# Side-chain swaps in a minibinder against glyoxalase

Target, glyoxalase: MPRPSHFEMPVDDPARAESFYRDVFGWTVQSFDGAPSYYGMVTTGPDSEPGINGGFFKRSADSVTSVTVSVESIEETLEKITAAGGSVVLGKSPIPSMGWFATCKDTEGNTFGLFTEDTAAG

Starting binder, 70 residues: SRLKREFERAIKFLVGVMGDIRRMVREGKTMYEIYKVIENHPEFQKLSPEEQRLVMYFFFFLMKILKKEQ

Predicted complex (target, then binder):
């Protein structure tokens, strides 16, 4: 069943955002002084419970929150997306030893990702 | 396209360090400890901000896969 499995959320002030989500929902963030940019690894809950984890990144001009949907077949999903009025931004692309990735737009102009786990991807 | 090139550069870096990541997982290192190695890697620091974001994005998926295999 295709469901979101990851989110990416832009933040303007990392410390303020980390505090907000920690205080409101108990999320934890592991972040470091990476040059040249900030990235926070967000854990919203334990893997044994329903939910998804994500990332915080420093906002740039057109940054928006986005999700990645886990799917069984990139090819079949891209066909469905196109038939339903969406478009392909980055076609099926290998991530060796991990799987396949694609980036699409929906009918509303939102960009989202697709991921299929496949350790034989090559 | 620019997105395709950024994706390819990010993946090239990740593949290049994947053996080290797998080893650190087998040694019981935490995601934090492994992230510190990635963050401080000279080749990571040469990537653009978007390429670094893509590396971290896929690192998170990779860690989930590798932790399941333990």
């Amino acid at each position: 069943m295709p469901r979101p499995s990851h989110f990416e959320m832009p933040v303007d002030d990392p410390a303020r955002a980390e505090s907000f989500y920690r205080d409101v929902f108990g999320w934890t963030v592991q972040s470091f002084d990476g040059a040249p940019s900030y990235y926070g690894m967000v854990t919203t809950g334990p893997d044994s419970e329903p939910g998804i984890n994500g990332g915080f990144f420093k906002r740039s001009a057109d940054s928006v929150t986005s999700v990645t949907v886990s799917v069984e077949s990139i090819e079949e999903t891209l066909e469905k997306i196109t038939a339903a009025g969406g478009s392909v931004v980055l076609g099926k692309s290998p991530i060796p030893s991990m799987g396949w990735f694609a980036t699409c737009k929906d009918t509303e102009g939102n960009t989202f990702g697709l991921f299929t786990e496949d350790t034989a991807a090559g | 396209s620019r997105l395709k090139r950024e994706f390819e550069r990010a993946i090239k870096f990740l593949v290049g360090v994947m053996g080290d990541i797998r080893r650190m997982v087998r040694e019981g290192k935490t995601m934090y400890e492994i992230y510190k190695v990635i963050e401080n890697h000279p080749e990571f620091q040469k990537l653009s901000p978007e390429e670094q974001r893509l590396v971290m994005y896929f690192f998170f998926f990779l860690m989930k896969i590798l932790k399941k295999e333990q």

The site is a stretch of target strands, carrying H6, E8, M41, T68, F101 and F115, bordered by loops. Binder helix 4 lies across these strands. Helix 1 meets target L90, I95 and M98, while helix 2 meets the target loop around F32.

All structures and outcomes here come from computation, and no affinity has been measured. Each mutant is compared with its parent, the best design so far.

## 1. M31F+F61H

Does M31F+F61H leave binding intact?

Prediction: No, it impairs modelled binding. Binder position 31 trades target M41 for F32. Binder F61 rests against target H6, T68 and F115, whereas the more polar histidine reaches only M98. Either swap could be responsible, and neither is kept.

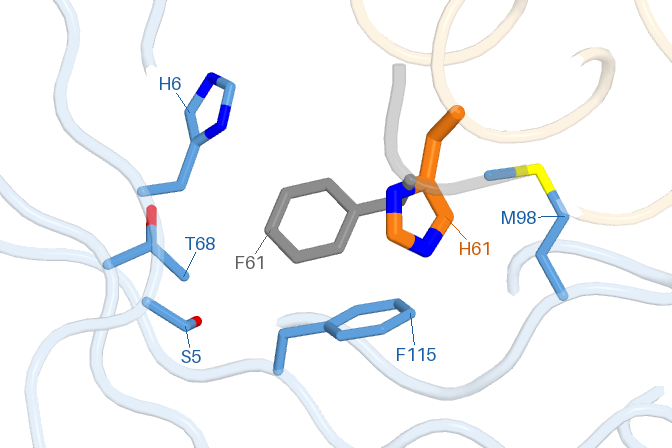
F61H, with the old side chain gray, the new one orange, and target residues including H6, T68, M98 and F115 blue. In every panel, a dashed line is a polar contact in that particular model; the text goes by what most predictions agree on, which may be fewer bonds.

## 2. F61L

Does the F61L mutant bind better or worse than the parent?

Prediction: Neither, it is expected to bind about the same. Leucine gives up target H6 and T68 but holds F115 and adds M98. A nonpolar side chain without a ring seems sufficient here. The parent retains F61.

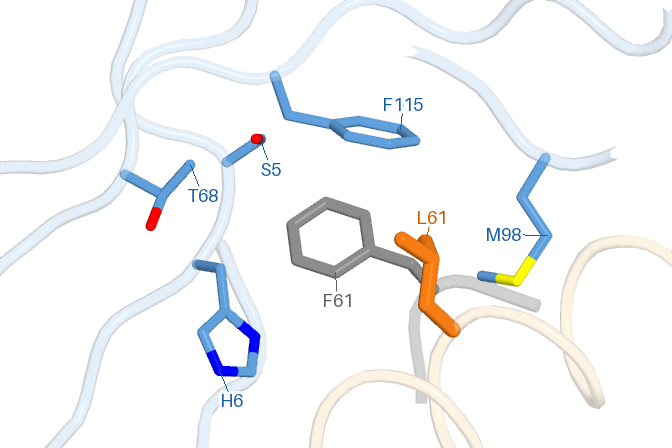
F61L beside target H6, T68, M98 and F115.

## 3. K68T

Does K68T undermine what the parent already does well?

Prediction: Yes, it undermines the computed interface. Near the end of helix 4, binder K68 forms a salt bridge with target E117. Threonine, short and uncharged, finds no lasting partner, so the missing charge pair is the likely cause. K68 stays.

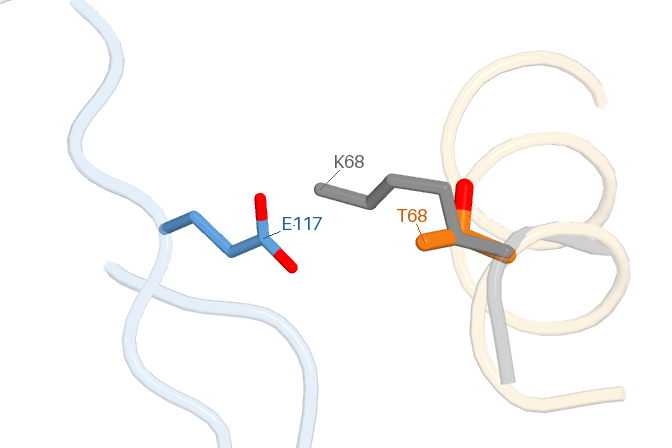
K68T beside target E117.

## 4. F58I+E69T

Is binding up, down or flat after F58I+E69T?

Prediction: Down, in the model. Binder F58 spans target I95 and F101, but isoleucine reaches only I95. Binder R53 also loses its salt bridge to target E8. Since binder E69 merely grazes target T119, a touch that threonine loses, F58I is the likelier cause, though it is not tested alone. Both swaps are dropped.

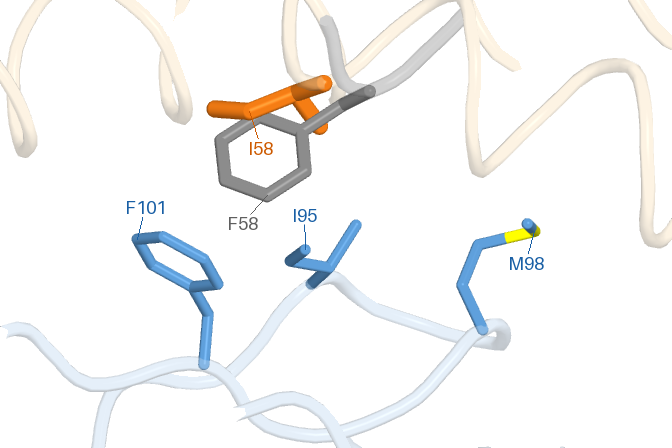
F58I with target I95, M98 and F101.

## 5. R53K+F60H

Could R53K+F60H cost the binder some of its grip?

Prediction: Yes, the modelled grip loosens. Lysine preserves the charge and the contact with target F57, yet loses target Y39 and the salt bridge to E8. Histidine at binder position 60 keeps target H6 but exchanges N53 and G54 for M41. Lysine's shorter reach or histidine's polarity could explain the drop, and neither is carried forward.

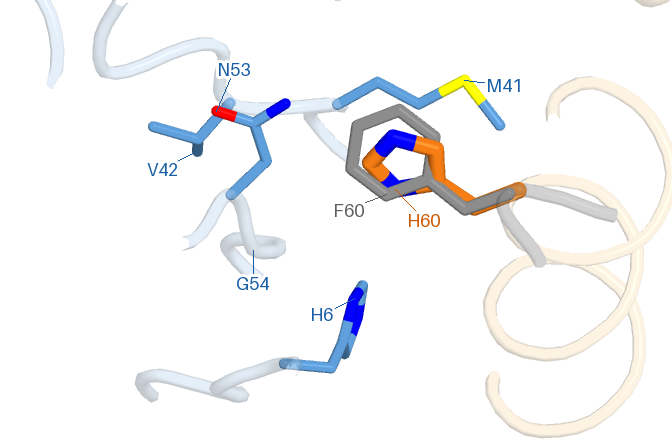
F60H among target H6, M41, N53 and G54.

## 6. R22Y

Does R22Y leave binding intact?

Prediction: No, predicted binding is severely impaired. Binder R22, on helix 1, only brushes target S97. With tyrosine there, the binder cannot be placed reliably on the target. So light a contact does not explain so large a loss. R22 stays.

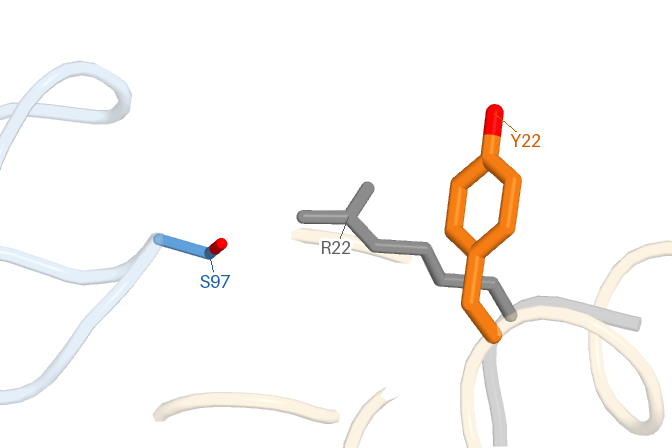
R22Y with target S97.

## 7. K4R+Y57M

Does the K4R+Y57M mutant bind better or worse than the parent?

Prediction: Far better; computed binding improves greatly, and this becomes the parent. Binder position 4 lies against target L90 as either residue. At binder position 57, methionine keeps target H6, E8 and F101 while giving up tyrosine's packing and hydrogen bond with T68. Binder L3 also gains target V89, and binder F60 gains target V42. A flexible chain may settle against the strands more easily than a rigid ring, but the two swaps' contributions cannot be separated.

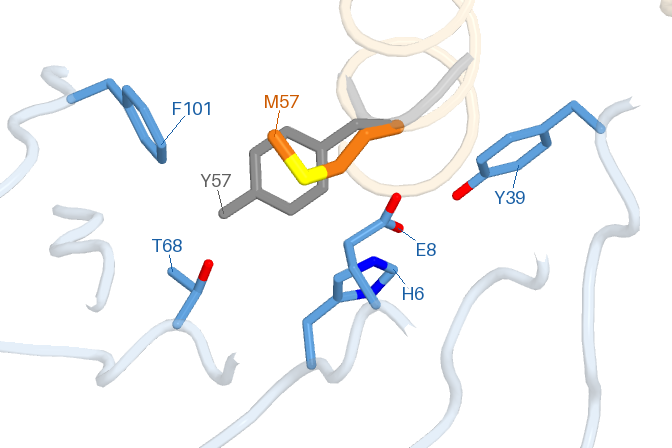
Y57M among target H6, E8, T68 and F101.

## 8. M57N

Does M57N undermine the parent's hold on the target?

Prediction: Yes, the expected hold is far weaker. Asparagine stays by target E8 and picks up target F57, but leaves H6 and F101. The binder shifts, rearranging helix 1's contacts around target L90. A short polar group probably cannot fill the space that methionine or tyrosine covers. M57 stays.

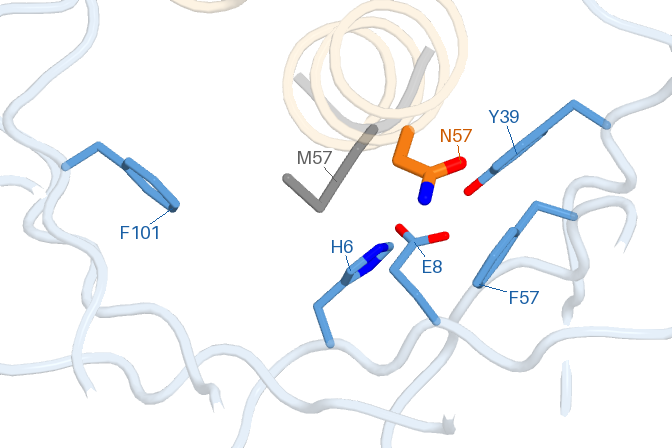
M57N among target H6, E8, F57 and F101.

## 9. F7T+F58M

Is binding up, down or flat after F7T+F58M?

Prediction: Sharply down, as computed. On helix 1, binder F7 covers target L90, S93, I95 and F101; threonine loses S93 and I95. Methionine at binder position 58 loses target F101, as isoleucine does. Removing both rings probably leaves this nonpolar patch poorly covered, though their shares are unknown. The parent keeps both.

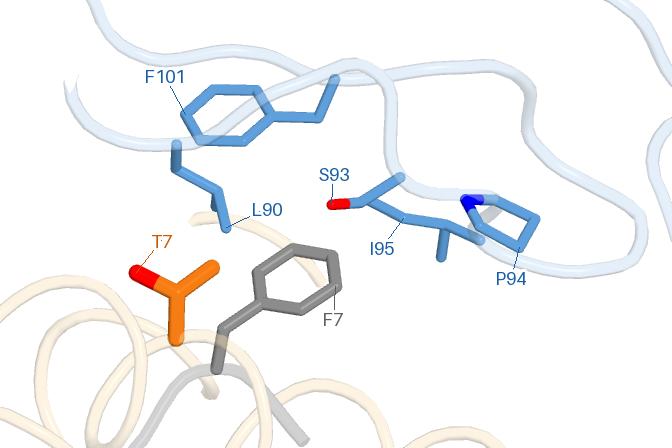
F7T beside target L90, S93, I95 and F101.

## 10. E39A

Could E39A cost the binder some of its grip?

Prediction: No, the modelled grip tightens, and E39A joins the parent. Glutamate at this helix 2 position touches target A35, while alanine touches both F32 and A35. Binder Y32 also gains target Q30 and S31, including a hydrogen bond to the S31 backbone. Removing a long charged side chain may let the helix sit more snugly against the loop.

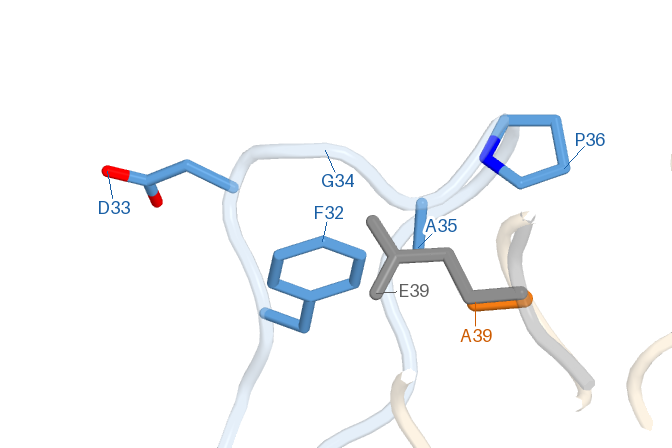
E39A beside target residues F32 through P36.

## 11. R53P

Does R53P leave binding intact?

Prediction: No, it is expected to impair binding. Proline still meets target Y39 and F57 but cannot form the salt bridge to E8, which lysine also loses in mutant 5. That points to the charge pair, although proline may additionally strain helix 4. R53 stays.

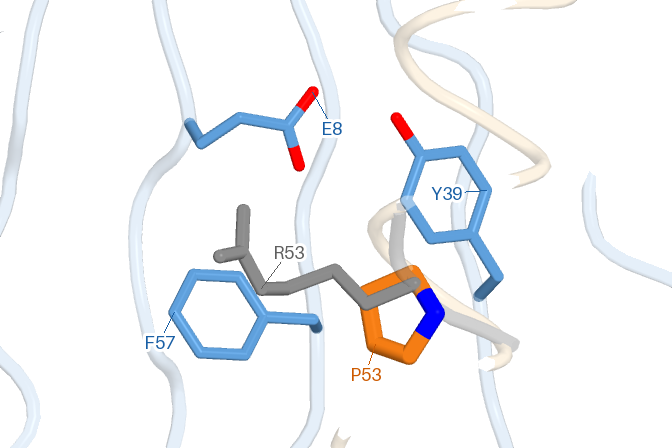
R53P with target E8, Y39 and F57.

## 12. N40H+K67R

Does the N40H+K67R mutant bind better or worse than the parent?

Prediction: Neither; computed binding is about the same. Binder position 40 leans on target F32 either way. Binder K67's salt bridge with target D47 fades to a glancing touch with arginine, suggesting that this bridge matters little, unless the histidine compensates. The parent is unchanged.

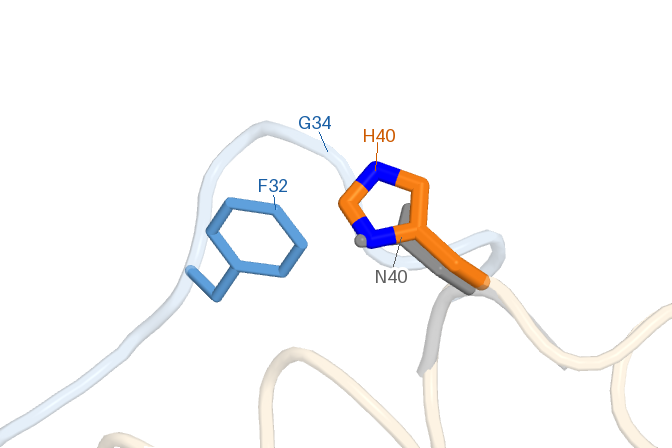
N40H beside target F32 and G34.

## 13. M56L

Does M56L undermine what the parent does well?

Prediction: No, it keeps pace in the model. Leucine preserves this helix 4 contact with target Y39 and adds M41, while binder Y32 loses target S31 and M41. The similarly sized nonpolar residues appear interchangeable, and M56 remains.

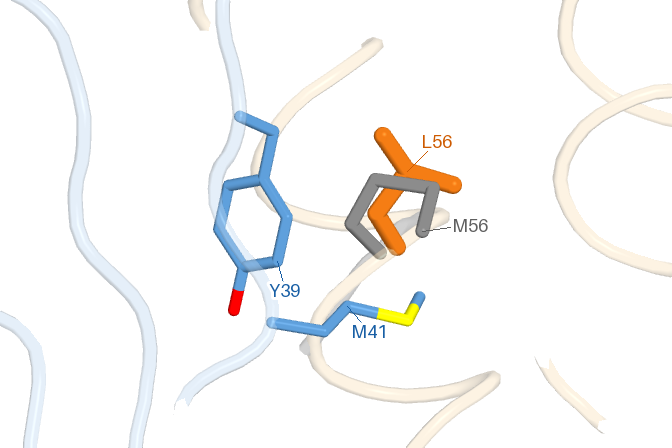
M56L beside target Y39 and M41.

## 14. F60M

Is binding up, down or flat after F60M?

Prediction: Up, as computed, and F60M is carried forward. Methionine retains target H6, M41 and G54 and trades N53 for Y39. Elsewhere, binder F59 regains target M41, and binder Y32 meets target F32. A flexible nonpolar chain may follow this surface better than a ring.

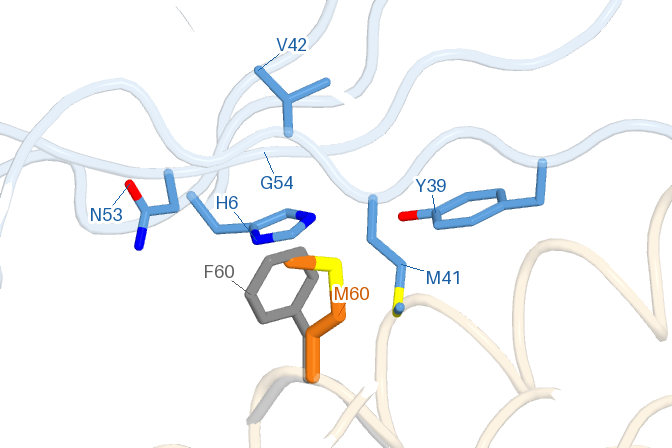
F60M among target H6, Y39, M41, N53 and G54.

## 15. A39G

Could A39G cost the binder some of its grip?

Prediction: No, the expected grip stays as before. Alanine sits against target F32 and A35, whereas glycine only skims the loop. This suggests that E39A helps more by removing glutamate than through alanine's own packing. The parent keeps A39.

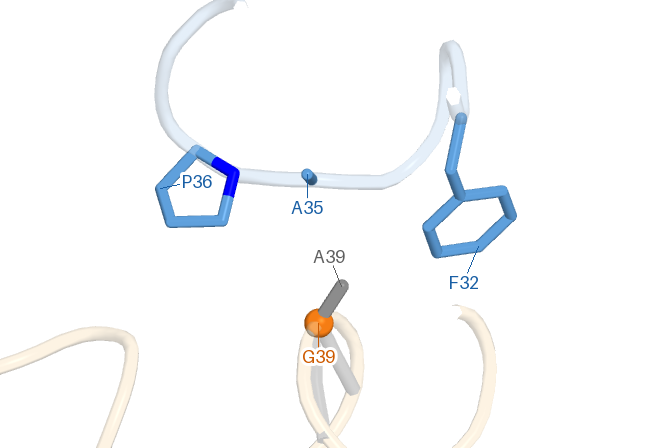
A39G beside target F32, A35 and P36.

## 16. V15E

Does V15E leave binding intact?

Prediction: Yes, modelled binding is essentially untouched. Both residues reach from helix 1 to target P96, and binder I11 now touches that proline too. The position may be exposed enough for the charge to stay in water. V15 is retained.

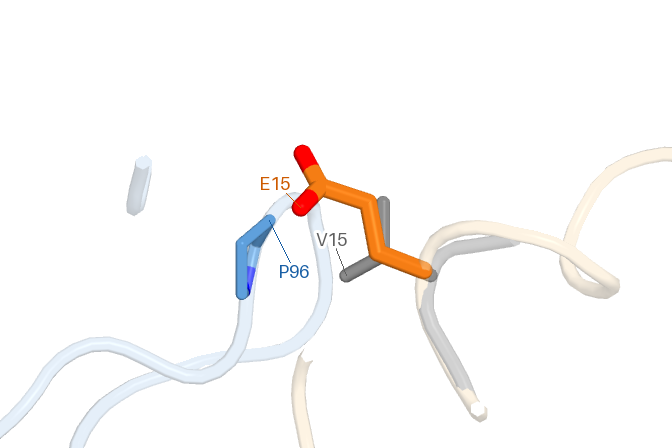
V15E beside target P96.

## 17. K64Y

Does the K64Y mutant bind better or worse than the parent?

Prediction: Neither, it is expected to bind about equally. Binder K64 hardly reaches target S5, while tyrosine lies against H6 and N53 and hydrogen-bonds to H6. However, binder E69 comes near the like-charged target E117, and binder Y32 loses target F32. These changes may cancel, and K64 stays.

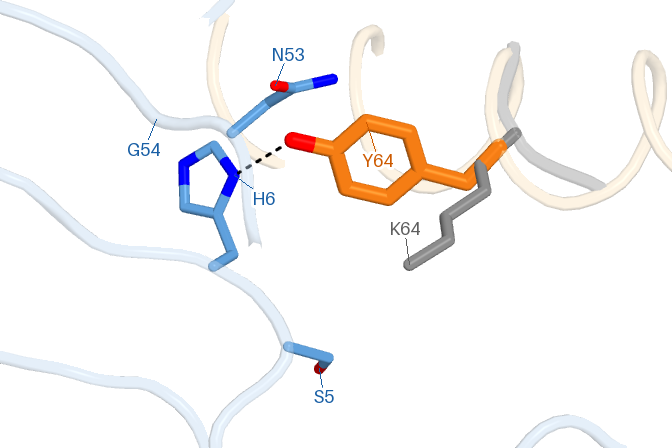
K64Y with target S5, H6, N53 and G54.

## 18. L62I

Does L62I undermine the parent's hold on the target?

Prediction: No, the computed hold keeps pace. Both isomers rest on target M98, and binder L66 now joins in, while binder F7 loses target I95. Where the side chain branches seems to matter little here. The parent retains L62.

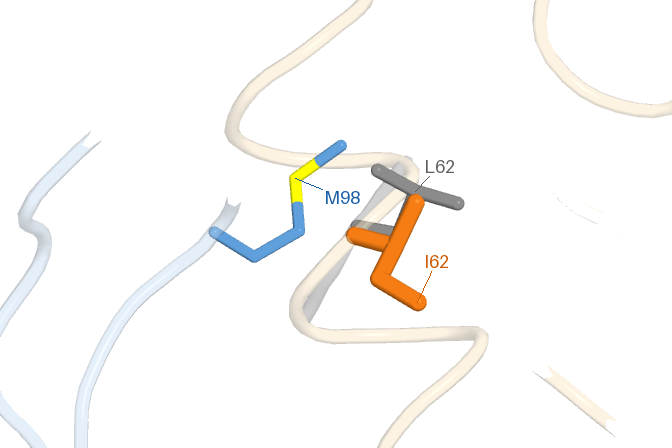
L62I beside target M98.

## What the predictions favor

The best design overall is mutant 14, which carries K4R+E39A+Y57M+F60M. It is predicted to bind far better than the start, with a confidently modelled interface.

Final binder: SRLRREFERAIKFLVGVMGDIRRMVREGKTMYEIYKVIANHPEFQKLSPEEQRLVMMFFMFLMKILKKEQ

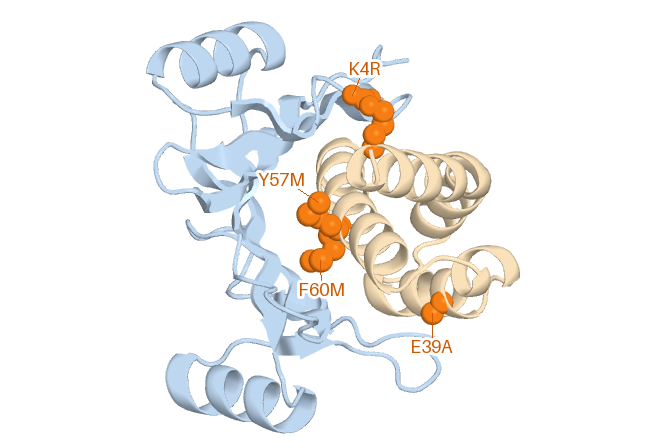
The final complex, with the target pale blue, the binder pale orange, and side chains that differ from the start as orange spheres.

The predictions favor a nonpolar helix 4 face against the target's strands. Methionine suits binder position 60 and appears to suit 57, although that gain arrives together with K4R. Phenylalanines at binder positions 7 and 58 cover target I95 and F101 and look worth keeping, on the evidence of paired swaps. Flanking the nonpolar face, the models favor binder R53 opposite target E8 and binder K68 opposite target E117. On helix 2, they prefer a small residue at position 39, beside the target's F32 loop.

Binder positions 56, 61 and 62 tolerate the nonpolar alternatives tried, and position 15 accepts glutamate. Extra contacts, like those of binder Y64, need not improve predicted binding. The predictions argue against a short polar residue at binder position 57, against breaking the salt bridges at 53 and 68, and, for reasons the contacts leave open, against tyrosine at 22.